The target was a bacterial anti-anti-sigma factor.

Target sequence: MSEQEQILFARVDNCCYFKLCGELRYTNASGMDDLIERLFSDATPCSQVVIDLNQATFIDSTYIGLLASLARYCQQQQLPKPTLFSTQSEINDLLFGLCLDQAFQIIQQPTHLAPGNVPADMTSIAAQSYSEQEQGRMILRAHQALLDLNDKNKAEFQPLVDLLRQQLN

Starting binder: MKKVFNIDEEKLAEYLKKALRKLKKALKKANPEEREEIYQRVLVYKNHYENFEGPDEEVDELLRELFEELSQ

The predicted pose of the binder on its target:
Amino acid sequence: MSEQEQILFARVDNCCYFKLCGELRYTNASGMDDLIERLFSDATPCSQVVIDLNQATFIDSTYIGLLASLARYCQQQQLPKPTLFSTQSEINDLLFGLCLDQAFQIIQQPTHLAPGNVPADMTSIAAQSYSEQEQGRMILRAHQALLDLNDKNKAEFQPLVDLLRQQLN
Amino acid sequence: MKKVFNIDEEKLAEYLKKALRKLKKALKKANPEEREEIYQRVLVYKNHYENFEGPDEEVDELLRELFEELSQ
């Protein structure tokens, strides 16, 4: 059985909960991207954002960039930093390598605060049928969000973003 | 296999090699905290490589050498 991605979402008392499972790659990120876009346009904002990565088996920089976009959402809505639960050391090393700890409160240890870090009753988010151009724009937005986190990311990843932008022309 | 976005693979490989060679040079003089930061950055470049690049022999060798040295 391949480790198929699954994106779960719940809004409980306007707290927005995300649970990301499986192999999280740009090739399967359209549902998450669409969900984030809908949150930006929703008249009723989240009161806070919580993300559970404990069941992810892989994550790429595009997904991490989408998470950075959620942190930007929280900043624009004047919310607390989003909380991110992630107990797997290799995934956490990647998150720190992209400086995501500057935008999230990352909780690396199992916690007794919730049995599971998110509500039990969550909705599975369907993949969207993105065109090649839509996928490319998603990838570019995600990596631009990573550049915008700090000067170190900007210096090291600007050449990658330039290549991505070039392909969209 | 779903092929939805193509990047200029030659320019990507050039970017990766340049970044990895810089990290390899930095690793030779790194203290333990710097070694952890280098490891985390190598994982980022490996992630970019695996998602956007077809196989490149020099990138593979640089990654192998870096992970070998980081495991010491």

All structures and shifts in binding here came from computation, not measurement.

Introduced into the starting binder, our initial template, tyrosine in place of Phe5, serine in place of Arg41 and lysine in place of Glu50 were a large predicted setback. Phe5, in a loop, had packed against the target's Ile139 and Leu164, while Arg41, on the second helix, had formed a salt bridge with its Glu156. Glu50 had no steady partner. The variant found no reliable placement, leaving the cause open.

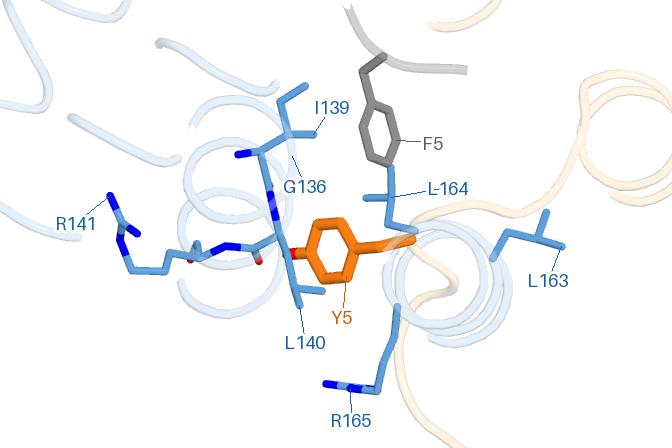
Tyrosine in place of Phe5, overlaid on the earlier pose near Ile139 and Leu164, with the old side chain gray, the new orange and target residues blue. In every panel, a dashed line is a polar contact in that particular model; the description keeps to bonds found in a majority of the models.

Relative to the template, leucine in place of both Asn6 and Val44 made the predicted interaction much weaker. Position 6 kept its backbone hydrogen bond to the target's Gln167. On the second helix, Leu44 still touched the target's Leu98 and Phe157 but lost Leu94 and Gly97, perhaps fitting less well than compact valine.

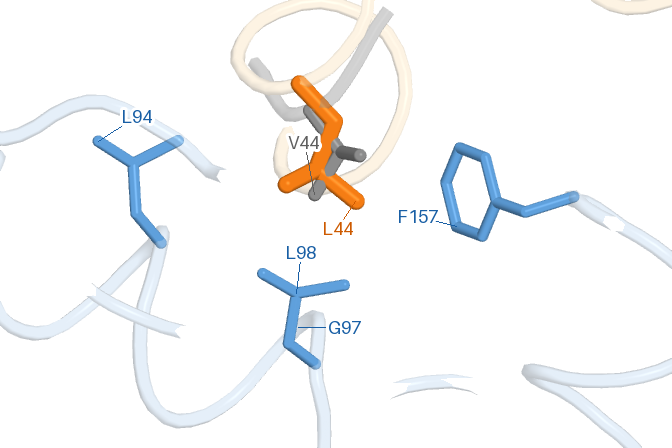
Leucine in place of Val44, with target Leu94, Gly97, Leu98 and Phe157.

With tyrosine in place of both Arg41 and Val44, and alanine in place of His48, predicted binding was far down. All three original residues had touched the target's Phe157. Crowding at 44 was plausible, but no dependable pose emerged to show it.

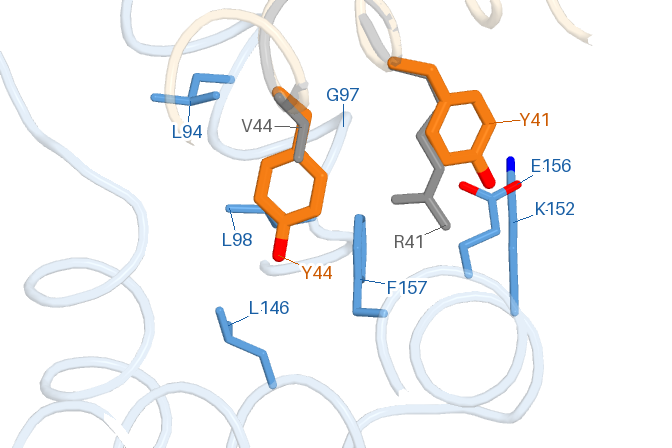
Tyrosine in place of Val44 and Arg41, overlaid on the earlier pose near target Leu98, Glu156 and Phe157.

For phenylalanine in place of Tyr15, methionine in place of Arg41 and tyrosine in place of Leu43, the predicted direction was downward. Tyr43 touched more of the target, but Phe15, on the first helix, lacked the hydroxyl that had bonded to the backbone of the target's Glu156. Met41 gave up arginine's polar bonds too, so blame could not be assigned.

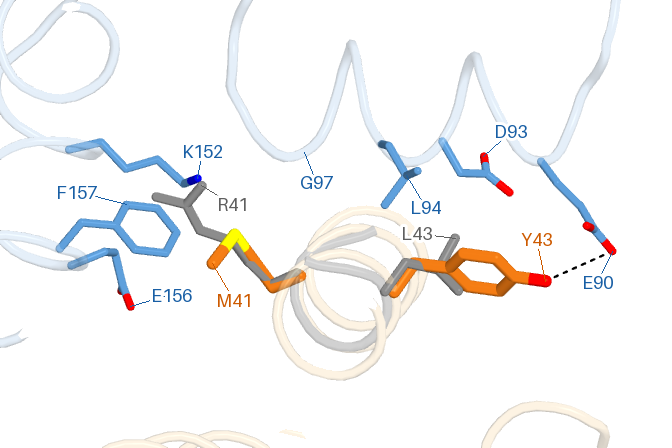
Methionine in place of Arg41 and tyrosine in place of Leu43, with target Asp93, Lys152 and Glu156.

The computed verdict on lysine in place of Phe5, leucine in place of Lys11 and glycine in place of Tyr15 was greatly reduced binding. No trustworthy pose was found. Removing rings that had covered the target's Ile139, Pro159 and Leu160 probably sacrificed hydrophobic packing.

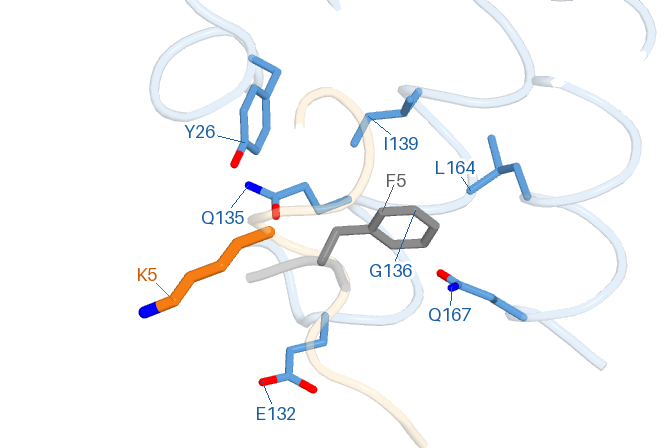
Lysine in place of Phe5, with target Gly136, Ile139 and Leu164.

Introduced together, tyrosine in place of both Phe5 and Arg41, and aspartate in place of Leu43, were a major predicted setback. Leu43 had rested against the target's Asp93, where another acid might be repelled, though the pose was too uncertain to tell.

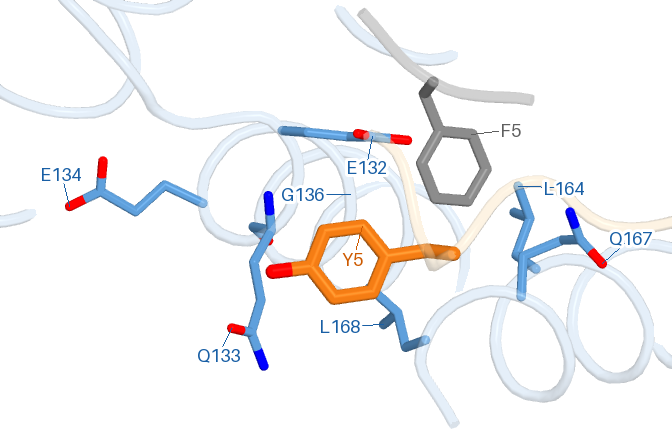
Tyrosine in place of Phe5, overlaid on the earlier pose near target Gly136, Leu164 and Gln167.

Against the template, tyrosine in place of Lys11 and histidine in place of both Gln40 and Tyr45 made the modelled interaction far weaker. Tyr11 still touched the target's Leu163, and His45 still bonded to its Glu156. His40 lost the hydrogen bond to the target's Asp93, but the binder's Tyr39 gained one. The contacts hardly explained so large a drop.

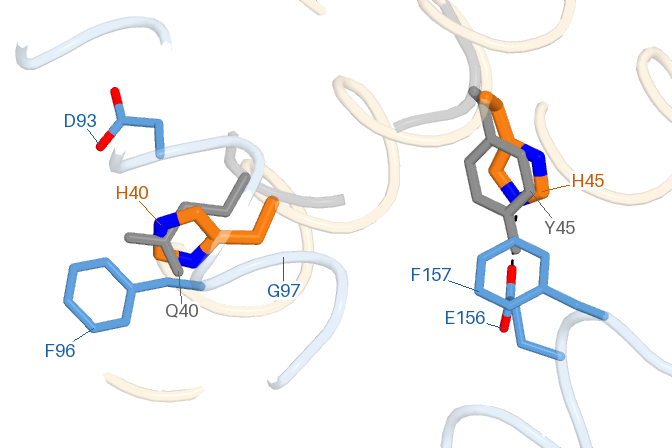
Histidine in place of Gln40 and Tyr45, with target Asp93, Glu156 and Phe157.

The call for glutamine in place of Asn6 and phenylalanine in place of both Lys11 and Leu12 was that predicted binding fell steeply. Lys11 and Leu12 had shared the target's Leu163. Adjacent rings may have been too bulky there, but the binder could not be placed with confidence.

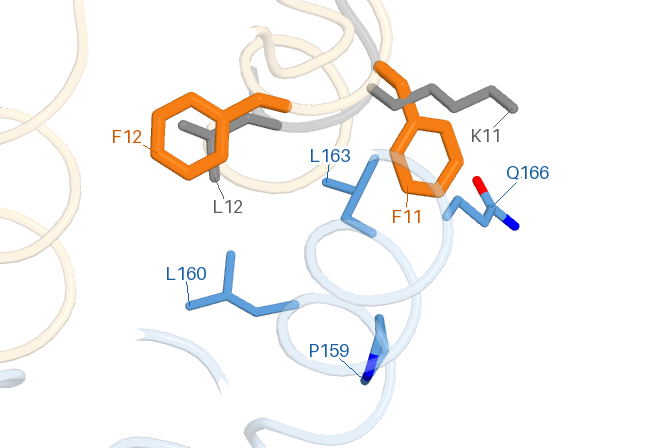
Phenylalanine in place of Lys11 and Leu12, with target Leu160, Leu163 and Gln166.

Methionine in place of Tyr15 and leucine in place of Phe52 sent predicted binding sharply downward. Met15 kept its hydrophobic packing but lost the bond to the target's Glu156 backbone. On the second helix, Leu52 no longer held the target's Tyr26, Ile139 or His143. Either loss could have mattered.

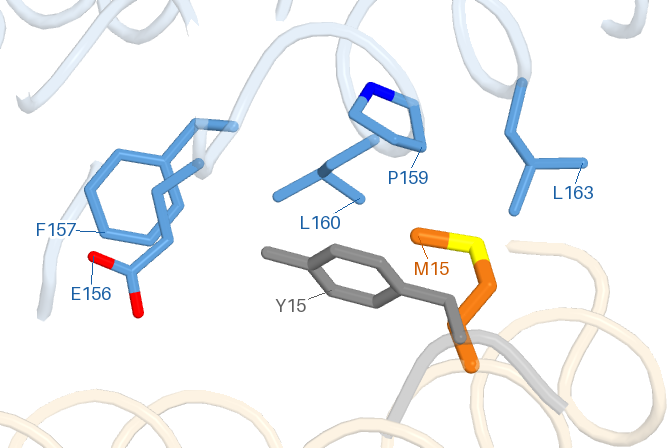
Methionine in place of Tyr15, with target Glu156, Pro159, Leu160 and Leu163.

The verdict on isoleucine in place of Lys11 and serine in place of Asn47 was much poorer predicted binding. Asn47, on the second helix, had hydrogen-bonded to the backbone of the target's Ile59 and Ser61. Serine might have been too short for that, although no credible pose remained to inspect.

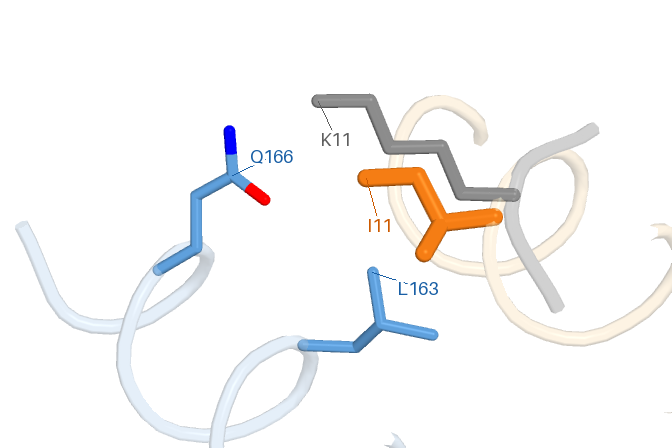
Isoleucine in place of Lys11, overlaid on the earlier pose near target Leu163 and Gln166.

Brought into the binder, glycine in place of Asp8, glutamate in place of Gln40 and phenylalanine in place of Leu43 were a severe predicted setback. Asp8 had only brushed the target, whereas Gln40 and Leu43 had both met its Asp93. The pose was unresolved, so repulsion from Glu40 was only a suspicion. The starting binder was still the template.

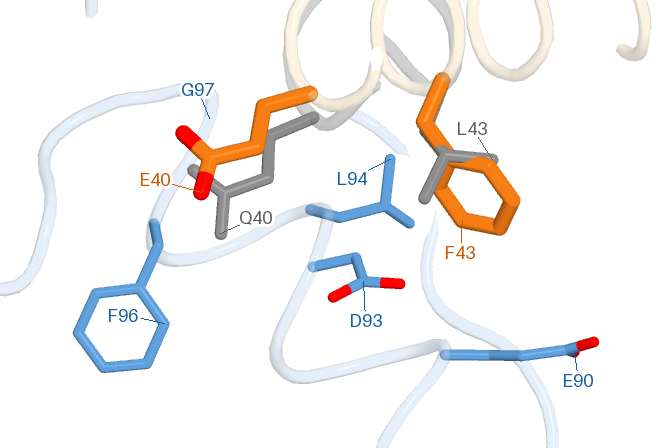
Phenylalanine in place of Leu43 and glutamate in place of Gln40, with target Glu90, Asp93 and Leu94.

Relative to that template, histidine in place of Asn6 made the predicted interaction stronger. This loop position lost its backbone bond and merely grazed the target's Glu132 and Gln167, while the binder's Lys11 gained a hydrogen bond to the target's Gln166. The benefit may thus have been indirect. This design became the template.

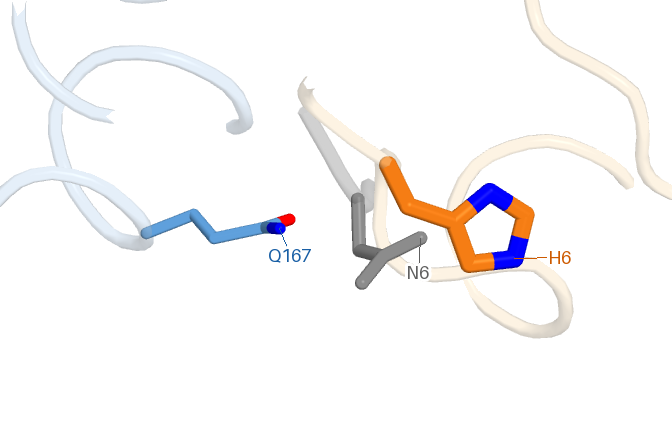
Histidine in place of Asn6, with target Gln167.

With histidine in place of Val4 and tryptophan in place of Tyr15, predicted binding was up. In the loop, His4 traded contact with the target's Tyr26 for Thr27 and hydrogen-bonded to its Gln135. Trp15 preserved the bond to the target's Glu156 backbone and extended its packing to Phe157, as a larger ring with a hydrogen-bond donor can. Both changes were carried forward.

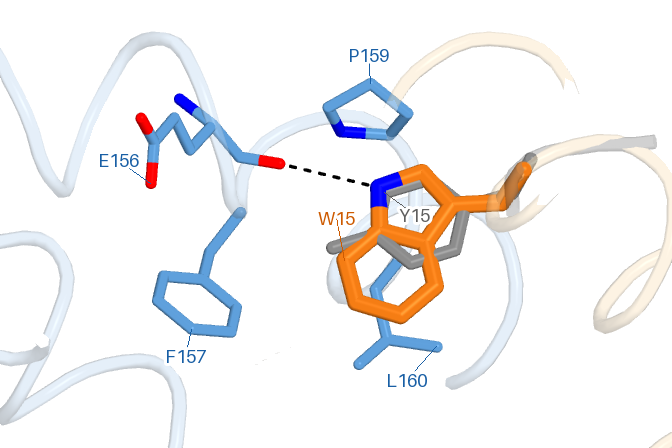
Tryptophan in place of Tyr15, with target Glu156, Phe157, Pro159 and Leu160.

For histidine in place of Leu23, phenylalanine in place of Tyr45 and glutamate in place of Asn51, the computed direction was upward. Phe45 lost its hydrogen bond to the target's Glu156, but on the first helix the previously idle position 23 supplied one, and Lys22 added a salt bridge. Glu51 paired with the target's Arg25, despite sitting near its like-charged Asp60. All three entered the template.

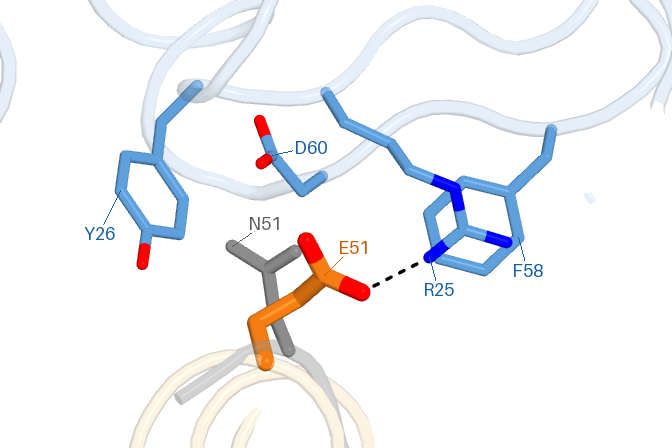
Glutamate in place of Asn51, with target Arg25, Tyr26, Phe58 and Asp60.

The verdict on leucine in place of Phe52, now alone, was reduced predicted binding. Packing against the target's Tyr26 and Ile139 vanished, as did hydrogen bonds from the binder's His4 and Phe5. Leucine apparently lacked the ring's reach, and the template kept phenylalanine.

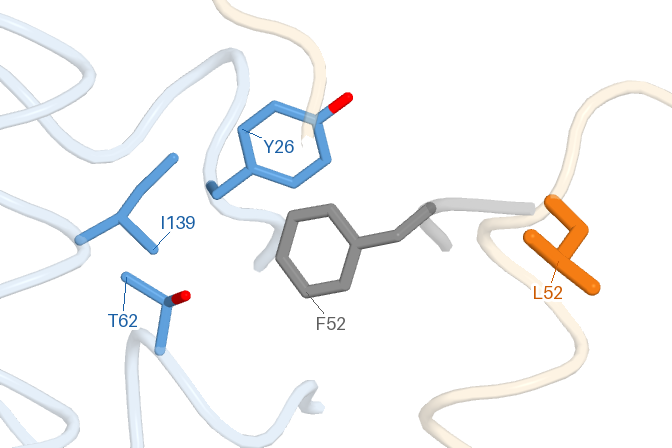
Leucine in place of Phe52, with target Tyr26, Thr62 and Ile139.

Introduced together, arginine in place of Gln40, leucine in place of Arg41 and valine in place of Glu51 were a predicted improvement. Arg40 turned a hydrogen bond with the target's Asp93 into a salt bridge and reached its Phe96. Leu41 shed arginine's polar bonds, retaining contact with the target's Glu156. Val51 gave up the salt bridge but removed the charge beside the target's Asp60 and packed on its Tyr26 and Phe58. These changes made the new template, their separate shares unknown.

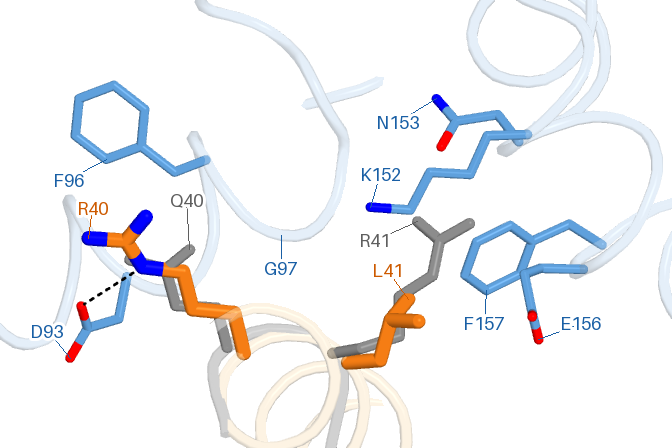
Leucine in place of Arg41 and arginine in place of Gln40, with target Asp93, Phe96 and Glu156.

Compared with this template, alanine in place of Asp8, phenylalanine in place of Leu41 and methionine in place of Phe52 made the predicted interaction far weaker. Phe41 gained packing, but Ala8 lost the backbone bond to the target's Gln167, Met52 made no steady contact, and Arg40 lost its salt bridge. These losses presumably outweighed the gain, and the template stood.

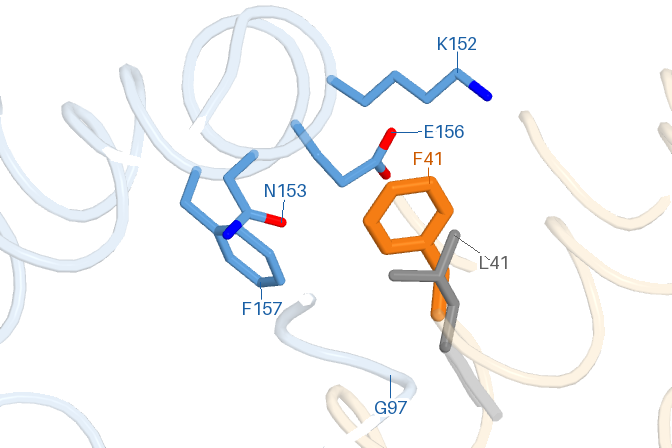
Phenylalanine in place of Leu41, with target Lys152, Glu156 and Phe157.

That template was the best design overall, predicted to bind far better than the start, with a confidently modelled interface. It carried His4, His6, Trp15, His23, Arg40, Leu41, Phe45 and Val51.

Final binder: MKKHFHIDEEKLAEWLKKALRKHKKALKKANPEEREEIYRLVLVFKNHYEVFEGPDEEVDELLRELFEELSQ

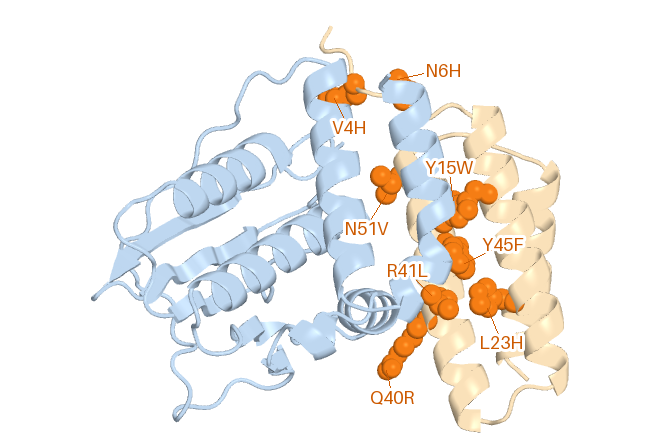
The final complex, with the target pale blue, the binder pale orange and side chains that differ from the start as orange spheres.

So what did this target want? The predictions favored a hydrophobic framework: binder Phe5 against target Ile139 and Leu164, Phe52 against Tyr26 and Ile139, compact Val44 against Leu94 and Leu98, and at 15 a large ring able to bond to the target's Glu156 backbone. Around it, they favored histidine at 6, Asn47 bonding to the target's backbone, a positive charge at 40 facing target Asp93, and donors at 22 and 23 facing target Glu156. Positions 41 and 51 accepted nonpolar side chains.

The predictions argued most directly against giving up the ring at 52. They also disfavored replacing Phe5, enlarging Val44, shortening Asn47 and placing acids near the target's Asp93, though those changes were only ever tested alongside others.